# Side-chain requirements for a nanobody against a Clostridium DUF4365 protein

The site on this DUF4365 domain-containing protein from Clostridium poses a problem of mixed chemistry. Hydrophobic side chains on its strands and loops lie among acidic, basic and amide groups, so a binder has to cover nonpolar surface while accommodating the polar atoms around it. Every structure and every statement about binding here comes from computation, not measurement.

Target sequence: MATKVEDNINNNITEEHIKEGISTAYVKAIANHAGFNIEHSEYDYGFDGTFSGIKIRKYGTKKRIVSDGCKLDFQLKASINIEIDKDIVKYNLEAKNYNDLVDIDICTPRILIVYKIPKNKEEWIKVTSSGTIFNDCAWWCYLSGCEETENKERILIKIPKNQIFNQESLKELMGKVKRGELV

Starting nanobody sequence: QVQLVESGGGLVQAGGSLRLSCAASGATFNIFGMTWFRQAPGKEREFVAAVNTLYGKTTYLPSVKGRFTISRDNAKNTVYLQMSSLKPEDTAVYYCGGAPTLPSRNPDDQNYWGQGTQVTVSS

Folding the sequences together gives this model.
Amino acid sequence: MATKVEDNINNNITEEHIKEGISTAYVKAIANHAGFNIEHSEYDYGFDGTFSGIKIRKYGTKKRIVSDGCKLDFQLKASINIEIDKDIVKYNLEAKNYNDLVDIDICTPRILIVYKIPKNKEEWIKVTSSGTIFNDCAWWCYLSGCEETENKERILIKIPKNQIFNQESLKELMGKVKRGELV
Amino acid sequence: QVQLVESGGGLVQAGGSLRLSCAASGATFNIFGMTWFRQAPGKEREFVAAVNTLYGKTTYLPSVKGRFTISRDNAKNTVYLQMSSLKPEDTAVYYCGGAPTLPSRNPDDQNYWGQGTQVTVSS
Repeated sequence: MATKVEDNINNNITEEHIKEGISTAYVKAIANHAGFNIEHSEYDYGFDGTFSGIKIRKYGTKKRIVSDGCKLDFQLKASINIEIDKDIVKYNLEAKNYNDLVDIDICTPRILIVYKIPKNKEEWIKVTSSGTIFNDCAWWCYLSGCEETENKERILIKIPKNQIFNQESLKELMGKVKRGELV
Repeated sequence: QVQLVESGGGLVQAGGSLRLSCAASGATFNIFGMTWFRQAPGKEREFVAAVNTLYGKTTYLPSVKGRFTISRDNAKNTVYLQMSSLKPEDTAVYYCGGAPTLPSRNPDDQNYWGQGTQVTVSS
């Protein structure tokens, strides 16, 4: 008999779904803190969700919060296998997902978000009376217009270490989407 | 600290060609966005071309696409702008901008600037 922290026999969800759930919670918290709506895709057609901008419209003496029509799609990957090498974050992405992200024949811009999860499960979320920490960090990149890969399985994605995905960077990204400046 | 130095500007007849260089020095080898801008007298800086040094993606102002080519020599940490079929409206001071992130069309997103090189295209 073996009892391990990673043993899922008594759990109804997989370790991969746990990682996905943690990273999704992080992204949702960031989006809402940055002041944006977030929607998850009902069907998996190559992206996991969408950030949506809002604006205030005046209607007589009243104000309404409505969509500003600015949307940013995202694909989210959570992994224990994300390495940081000097100033570059490295992640091996499925070749088909990479080729979806480079596509320019799309109406809504798309980014990749990668969330680095520690190998030790006890470190994934730390809760104390003074705070909650989601370990470790997320990064983003925009690949539209890059060359497709001929790789059959995976391609190494490189992201500048300074492209941290947080509330400040999401505000900047949504601003660029609104102005048509994402490159 | 990063320093950018442009060179290769000058006077050229319409229809002619020039090659601009932007050499990066200092703590430079983590610059991932290199962008050319230009500024005519009395106008704001205008995006011209950018290169993503990780994936080689290039982006151009529509009015220069097909005439200008941006490229990078990673060993020399130098970005080039090959300009051909030059027109009088291309006359400007050309600036190189750099960032430790992927490139941006917005001049305000650049962390580093060169001092500029003058390009003058006569009719």

Residues are numbered sequentially along each chain, without an antibody numbering scheme. Each mutant is made from, and compared with, the reference, meaning the best design up to that point.

## Glutamate in place of Asp109

With glutamate in place of the binder's Asp109, predicted affinity is essentially unaltered. This CDR3 aspartate forms a salt bridge with target Lys176, and the longer glutamate does the same. The flexible lysine can presumably meet a carboxylate at either distance. The reference keeps Asp109.

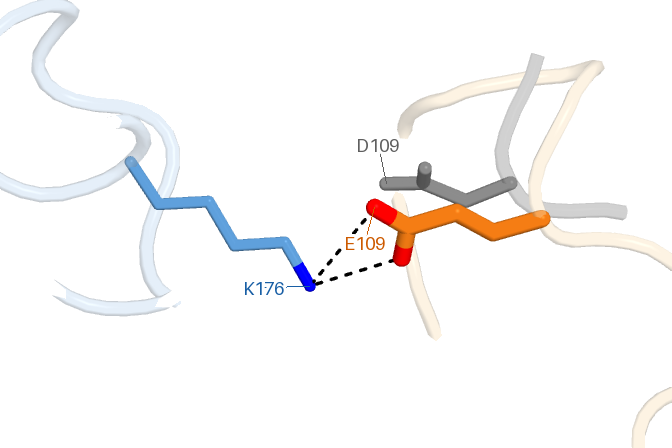
Glutamate in place of Asp109 beside target Lys176, with the old side chain gray, the new one orange and target residues blue. Each close-up shows one of several predicted models, with close polar atoms joined by dashes; the text follows the consensus of the predictions, so the two can differ.

## Arginine in place of Pro100

In silico, arginine in place of Pro100 should raise affinity for the target. Both residues only graze target Pro160 and Asn162, so the contacts do not explain the gain. Removing the proline ring may let CDR3 settle more favorably. This mutant becomes the reference.

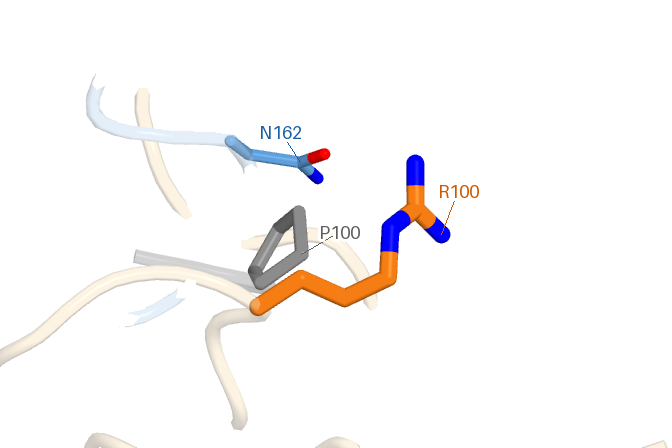
Arginine in place of Pro100, near target Asn162.

## Tyrosine in place of Thr101

Versus the reference, the mutant with tyrosine in place of Thr101 is predicted to be a much weaker binder. The CDR3 threonine rests against target Gln163, whereas the mutant cannot be placed reliably on the target. A phenol ring may be too large for this space. Thr101 stays.

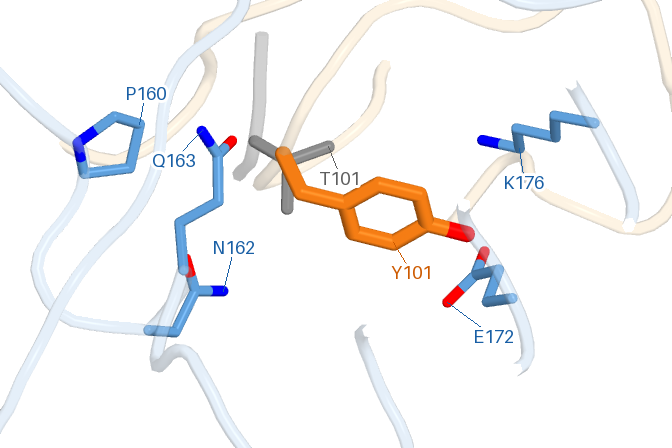
Tyrosine in place of Thr101, with target Pro160, Asn162, Gln163, Glu172 and Lys176.

## Serine in place of Lys57

For this binder, serine in place of Lys57 is expected to hinder binding severely. The CDR2 lysine lies along the target loop from Ser144 to Cys146 and hydrogen-bonds to the Ser144 backbone. The mutant has no dependable binding geometry, plausibly because serine is too short to cover the loop or reach that backbone. Lys57 is retained.

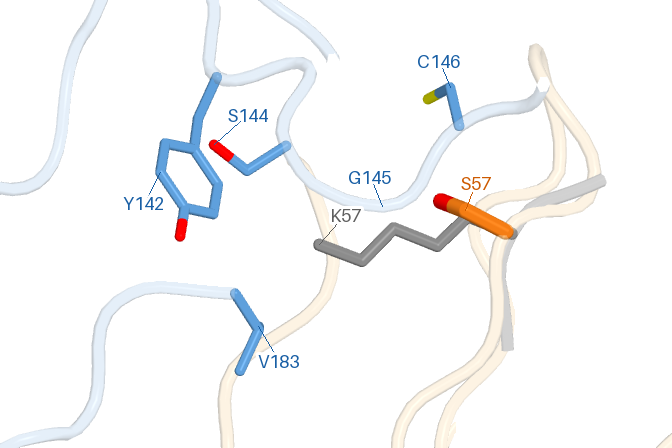
Serine in place of Lys57, with target Tyr142, Ser144, Gly145 and Cys146.

## Phenylalanine in place of Tyr55

With phenylalanine in place of Tyr55, the modelled interaction loses much of its strength. The CDR2 tyrosine sits against target Leu143 and Cys146 and hydrogen-bonds to the backbone of target Lys158. Phenylalanine lacks only the hydroxyl, yet no trustworthy complex emerges, which suggests that the hydrogen bond anchors the ring. The change is discarded.

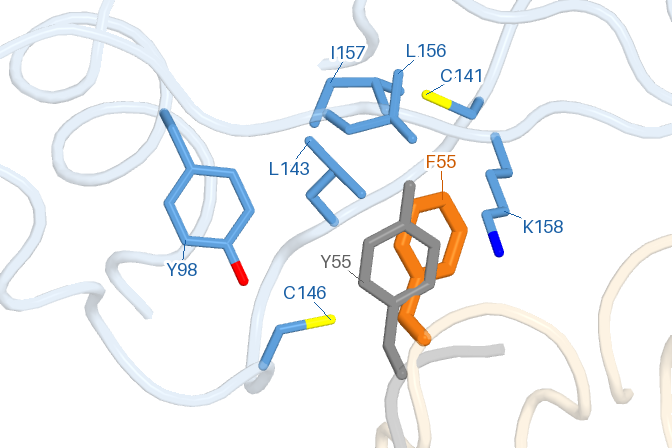
Phenylalanine in place of Tyr55, among target Tyr98, Leu143, Cys146 and Lys158.

## Histidine in place of Thr101

The predicted grip on the target loosens sharply with histidine in place of Thr101. Histidine still lies against target Gln163, so no lost contact accounts for the drop. Together with the tyrosine mutant, this suggests that a ring fits poorly where the compact threonine sits. The reference is unchanged.

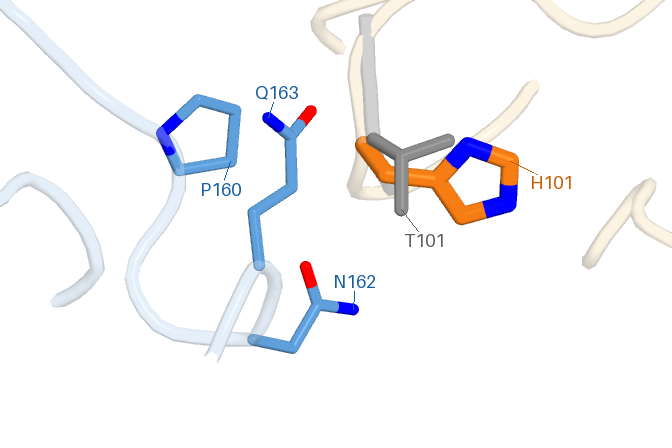
Histidine in place of Thr101, with target Pro160, Asn162 and Gln163.

## Tryptophan in place of Tyr55

With tryptophan in place of Tyr55, computed affinity is heavily compromised. The indole contacts target Leu143, Cys146 and Lys158, but the hydrogen bond to the Lys158 backbone is gone. Elsewhere, binder Thr101 leaves target Gln163, and binder Asp109 comes close to the like-charged target Glu172. The larger ring apparently shifts the binder without replacing the polar anchor, and Tyr55 stays.

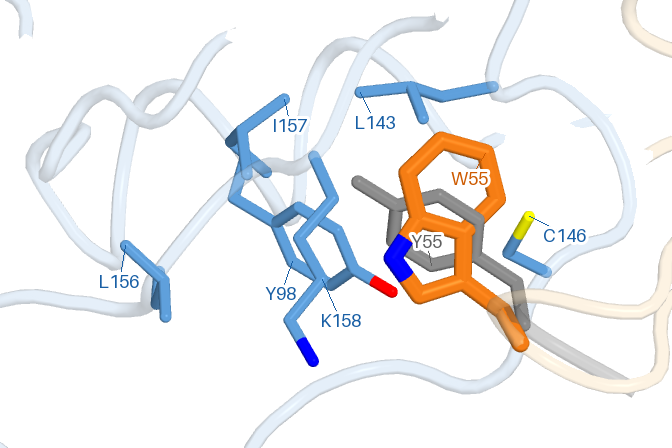
Tryptophan in place of Tyr55, among target Tyr98, Leu143, Cys146 and Lys158.

## Isoleucine in place of Tyr55

In silico, isoleucine in place of Tyr55 should lower affinity greatly. The prediction settles on no reliable arrangement of the two proteins. Isoleucine is hydrophobic, as might suit target Leu143 and Cys146, but has neither a flat ring nor a group that can bond to the target backbone. It is not kept.

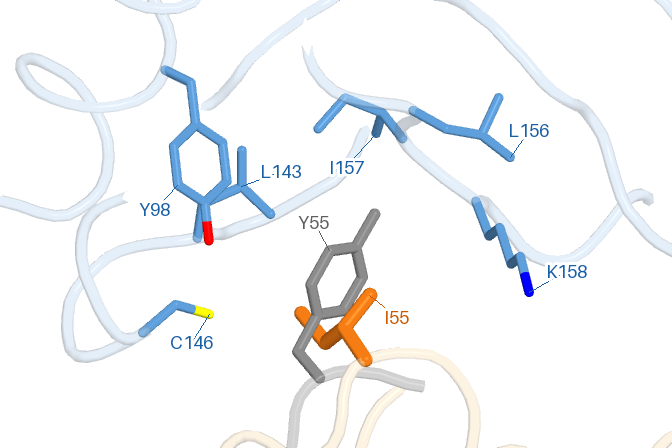
Isoleucine in place of Tyr55, with target Leu143, Cys146, Ile157 and Lys158.

## Aspartate in place of Arg105

The mutant with aspartate in place of Arg105 is predicted to bind far more weakly than the reference. The CDR3 arginine lies against target Glu181 and Val183. Aspartate gives up that packing and puts a negative charge near Glu181, so repulsion and lost coverage probably both contribute. Arg105 remains.

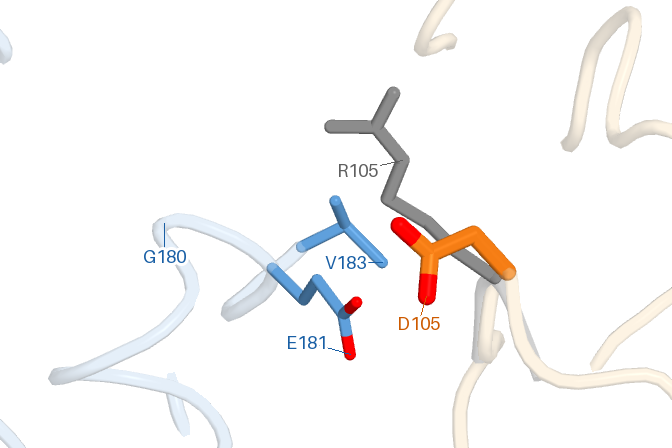
Aspartate in place of Arg105, near target Gly180, Glu181 and Val183.

## Serine in place of Asn30

Serine in place of Asn30 is roughly binding-neutral in the prediction. The CDR1 asparagine rests against target Asp87, while the shorter serine only brushes it. This contact therefore seems to contribute little. The reference keeps Asn30.

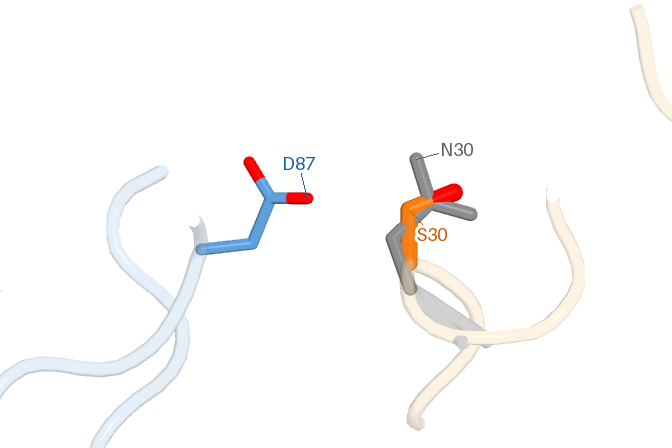
Serine in place of Asn30, beside target Asp87.

## Serine in place of Tyr55

With serine in place of Tyr55, the computed interaction loses a great deal of strength against the reference. No credible bound position is found. Serine has a hydroxyl, but likely holds it too far from the backbone of target Lys158 and leaves Leu143 and Cys146 uncovered. The change is dropped.

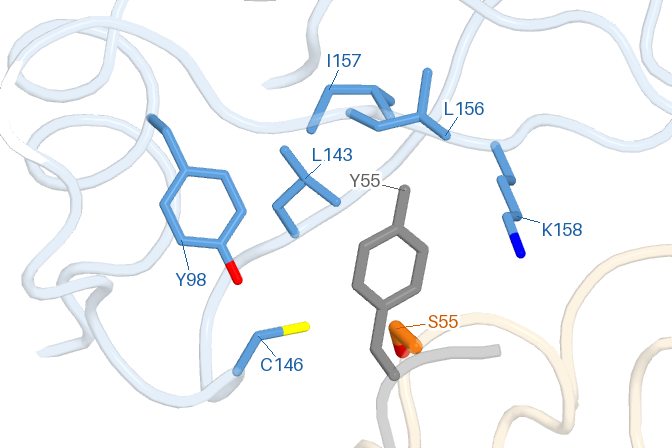
Serine in place of Tyr55, with target Leu143, Cys146, Ile157 and Lys158.

## Serine in place of Asn106

The modelled grip tightens with serine in place of Asn106. Neither residue makes a persistent contact with the target, so the contacts offer no explanation, although an effect on the shape of CDR3 is possible. This mutant, carrying Arg100 and Ser106, becomes the reference.

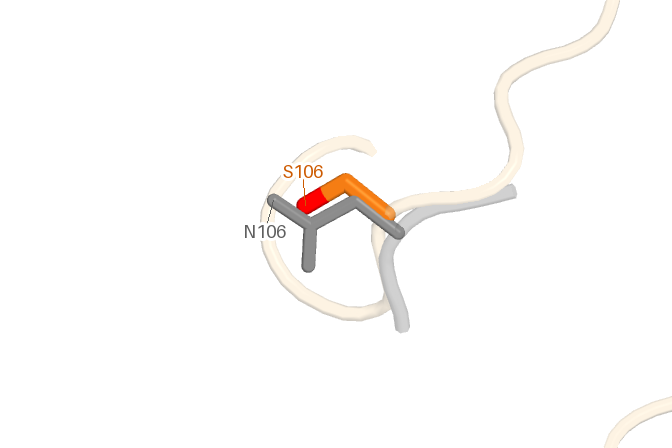
Serine in place of Asn106, with no target residue close enough to be drawn.

## Serine in place of Asn30, alongside Ser106

With serine in place of Asn30 in the new reference, predicted affinity is about the same. Firm contact with target Asp87 again fades to a slight touch, which supports the view that the asparagine is dispensable. The change is not carried forward from this mutant.

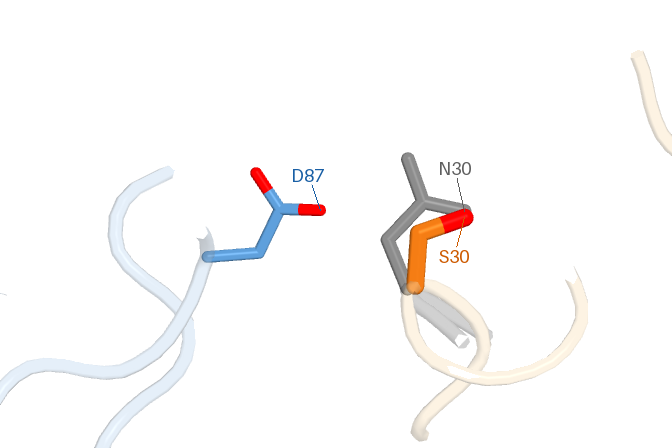
Serine in place of Asn30 in the Ser106 design, beside target Asp87.

## Changes at Tyr55, Thr101, Leu102 and Asp109

This mutant has leucine in place of Tyr55, aspartate in place of both Thr101 and Leu102, and lysine in place of Asp109. In silico, the combination should lower affinity drastically, and its position on the target is left uncertain.

In the reference, binder Leu102 lies against target Pro160 and Gln163, and its backbone hydrogen-bonds to Gln163. Aspartates here and at 101 would bring charge to a neutral patch. Lys109 would remove the like-charge pairing with target Glu172, but would turn the salt bridge with Lys176 into a repulsion. Leucine cannot make the hydrogen bond of Tyr55. This mutant alone cannot apportion the loss, and none of the changes is kept.

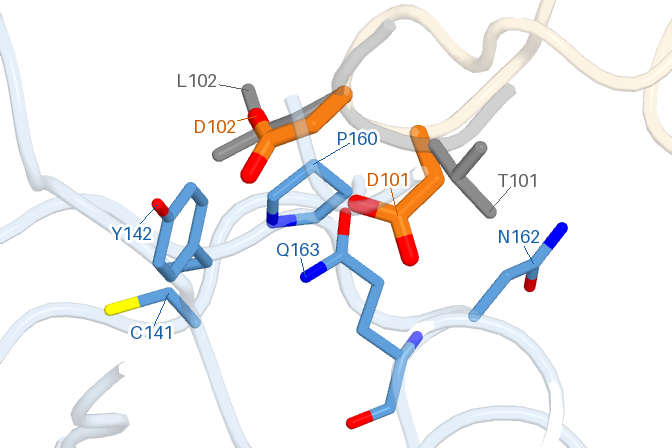
Aspartates in place of Thr101 and Leu102, laid onto the reference's pose, with target Tyr142, Pro160, Asn162 and Gln163.

## Changes at Phe29, Asn30, Asp108 and Gln110

The mutant with aspartate in place of Phe29, serine in place of both Asn30 and Asp108, and isoleucine in place of Gln110 is predicted to be a stronger binder than the reference.

In CDR1, Asp29 gives up the faint contact of Phe29 with target Lys86 and Asp87, and Ser30 only skims Asp87. CDR3 positions 108 and 110 have no lasting target contact before or after. The new contacts arise elsewhere in CDR3. Binder Pro103 now meets target Val183, and the backbone of binder Arg105 hydrogen-bonds to that of target Glu181. Binder Ser104 trades a hydrogen bond to target Lys176 for packing against it.

The gain may come from this reseating of the loop, but no single change can be credited. All four enter the reference.

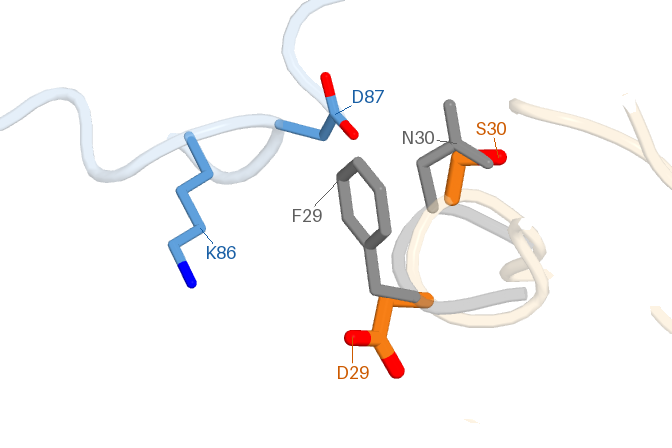
Aspartate in place of Phe29 and serine in place of Asn30, near target Lys86 and Asp87.

## Leucine in place of Tyr55

On its own, leucine in place of Tyr55 is expected to hinder binding strongly. Leucine keeps contact with target Leu143 and Cys146 but loses the hydrogen bond to the Lys158 backbone. Binder Thr101, Pro103 and Ser104 also lose their packing against target Gln163, Val183 and Lys176, respectively. As with tryptophan, the disturbance reaches CDR3, suggesting that Tyr55 helps orient the whole binder. The tyrosine stays.

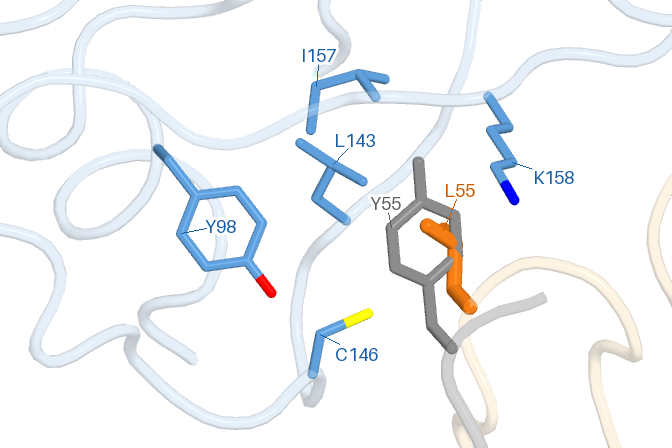
Leucine in place of Tyr55, among target Tyr98, Leu143, Cys146 and Lys158.

## Tyrosine in place of Lys57

With tyrosine in place of Lys57, the predicted interaction is far weaker than that of the reference. The ring still lies against target Gly145 and Cys146, but the hydrogen bond to the Ser144 backbone disappears. Since serine also fares badly here, the position seems to need lysine's long, flexible reach to that backbone, and perhaps its charge. Lys57 is retained.

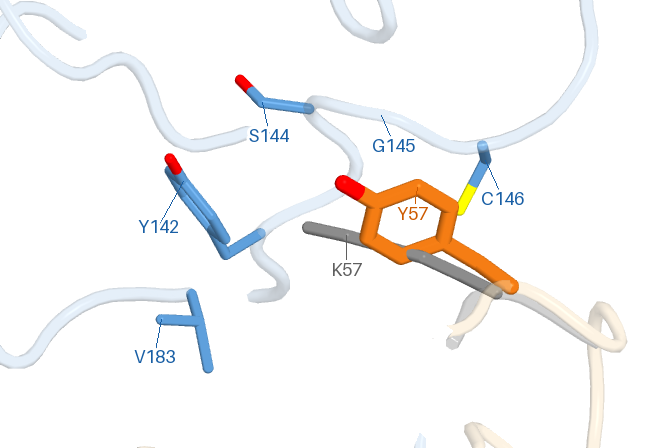
Tyrosine in place of Lys57, with target Tyr142, Ser144, Gly145 and Cys146.

## The final design

The best design overall carries Asp29, Ser30, Arg100, Ser106, Ser108 and Ile110. It is predicted to bind far better than the starting nanobody, with a confidently modelled interface.

Final sequence: QVQLVESGGGLVQAGGSLRLSCAASGATDSIFGMTWFRQAPGKEREFVAAVNTLYGKTTYLPSVKGRFTISRDNAKNTVYLQMSSLKPEDTAVYYCGGARTLPSRSPSDINYWGQGTQVTVSS

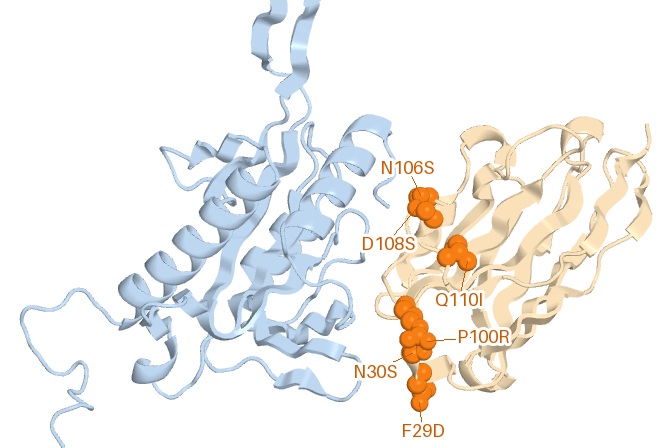
The final complex, with the target pale blue, the binder pale orange and side chains that differ from the start as orange spheres.

## What this target wants from a binder

The predictions favor CDR2 side chains that both cover the surface and bond to the target backbone. Binder position 55 calls for tyrosine, with its ring against target Leu143 and Cys146 and its hydroxyl presumably reaching Lys158. Position 57 calls for lysine, bonded to target Ser144.

In CDR3, the models favor a compact threonine at 101 against target Gln163, arginine at 105 beside target Glu181 and Val183, and either acid at 109 opposite target Lys176. Binder Phe32, Leu54 and Leu102 supply nonpolar cover around target Pro160, though none is varied alone.

The predictions argue against replacing Tyr55 or Lys57, placing a ring at 101, or setting an acid at 105. The predicted gains all come from changes at positions with little or no target contact in the resulting design, so the favored approach is to preserve the anchors and vary the loop residues around them.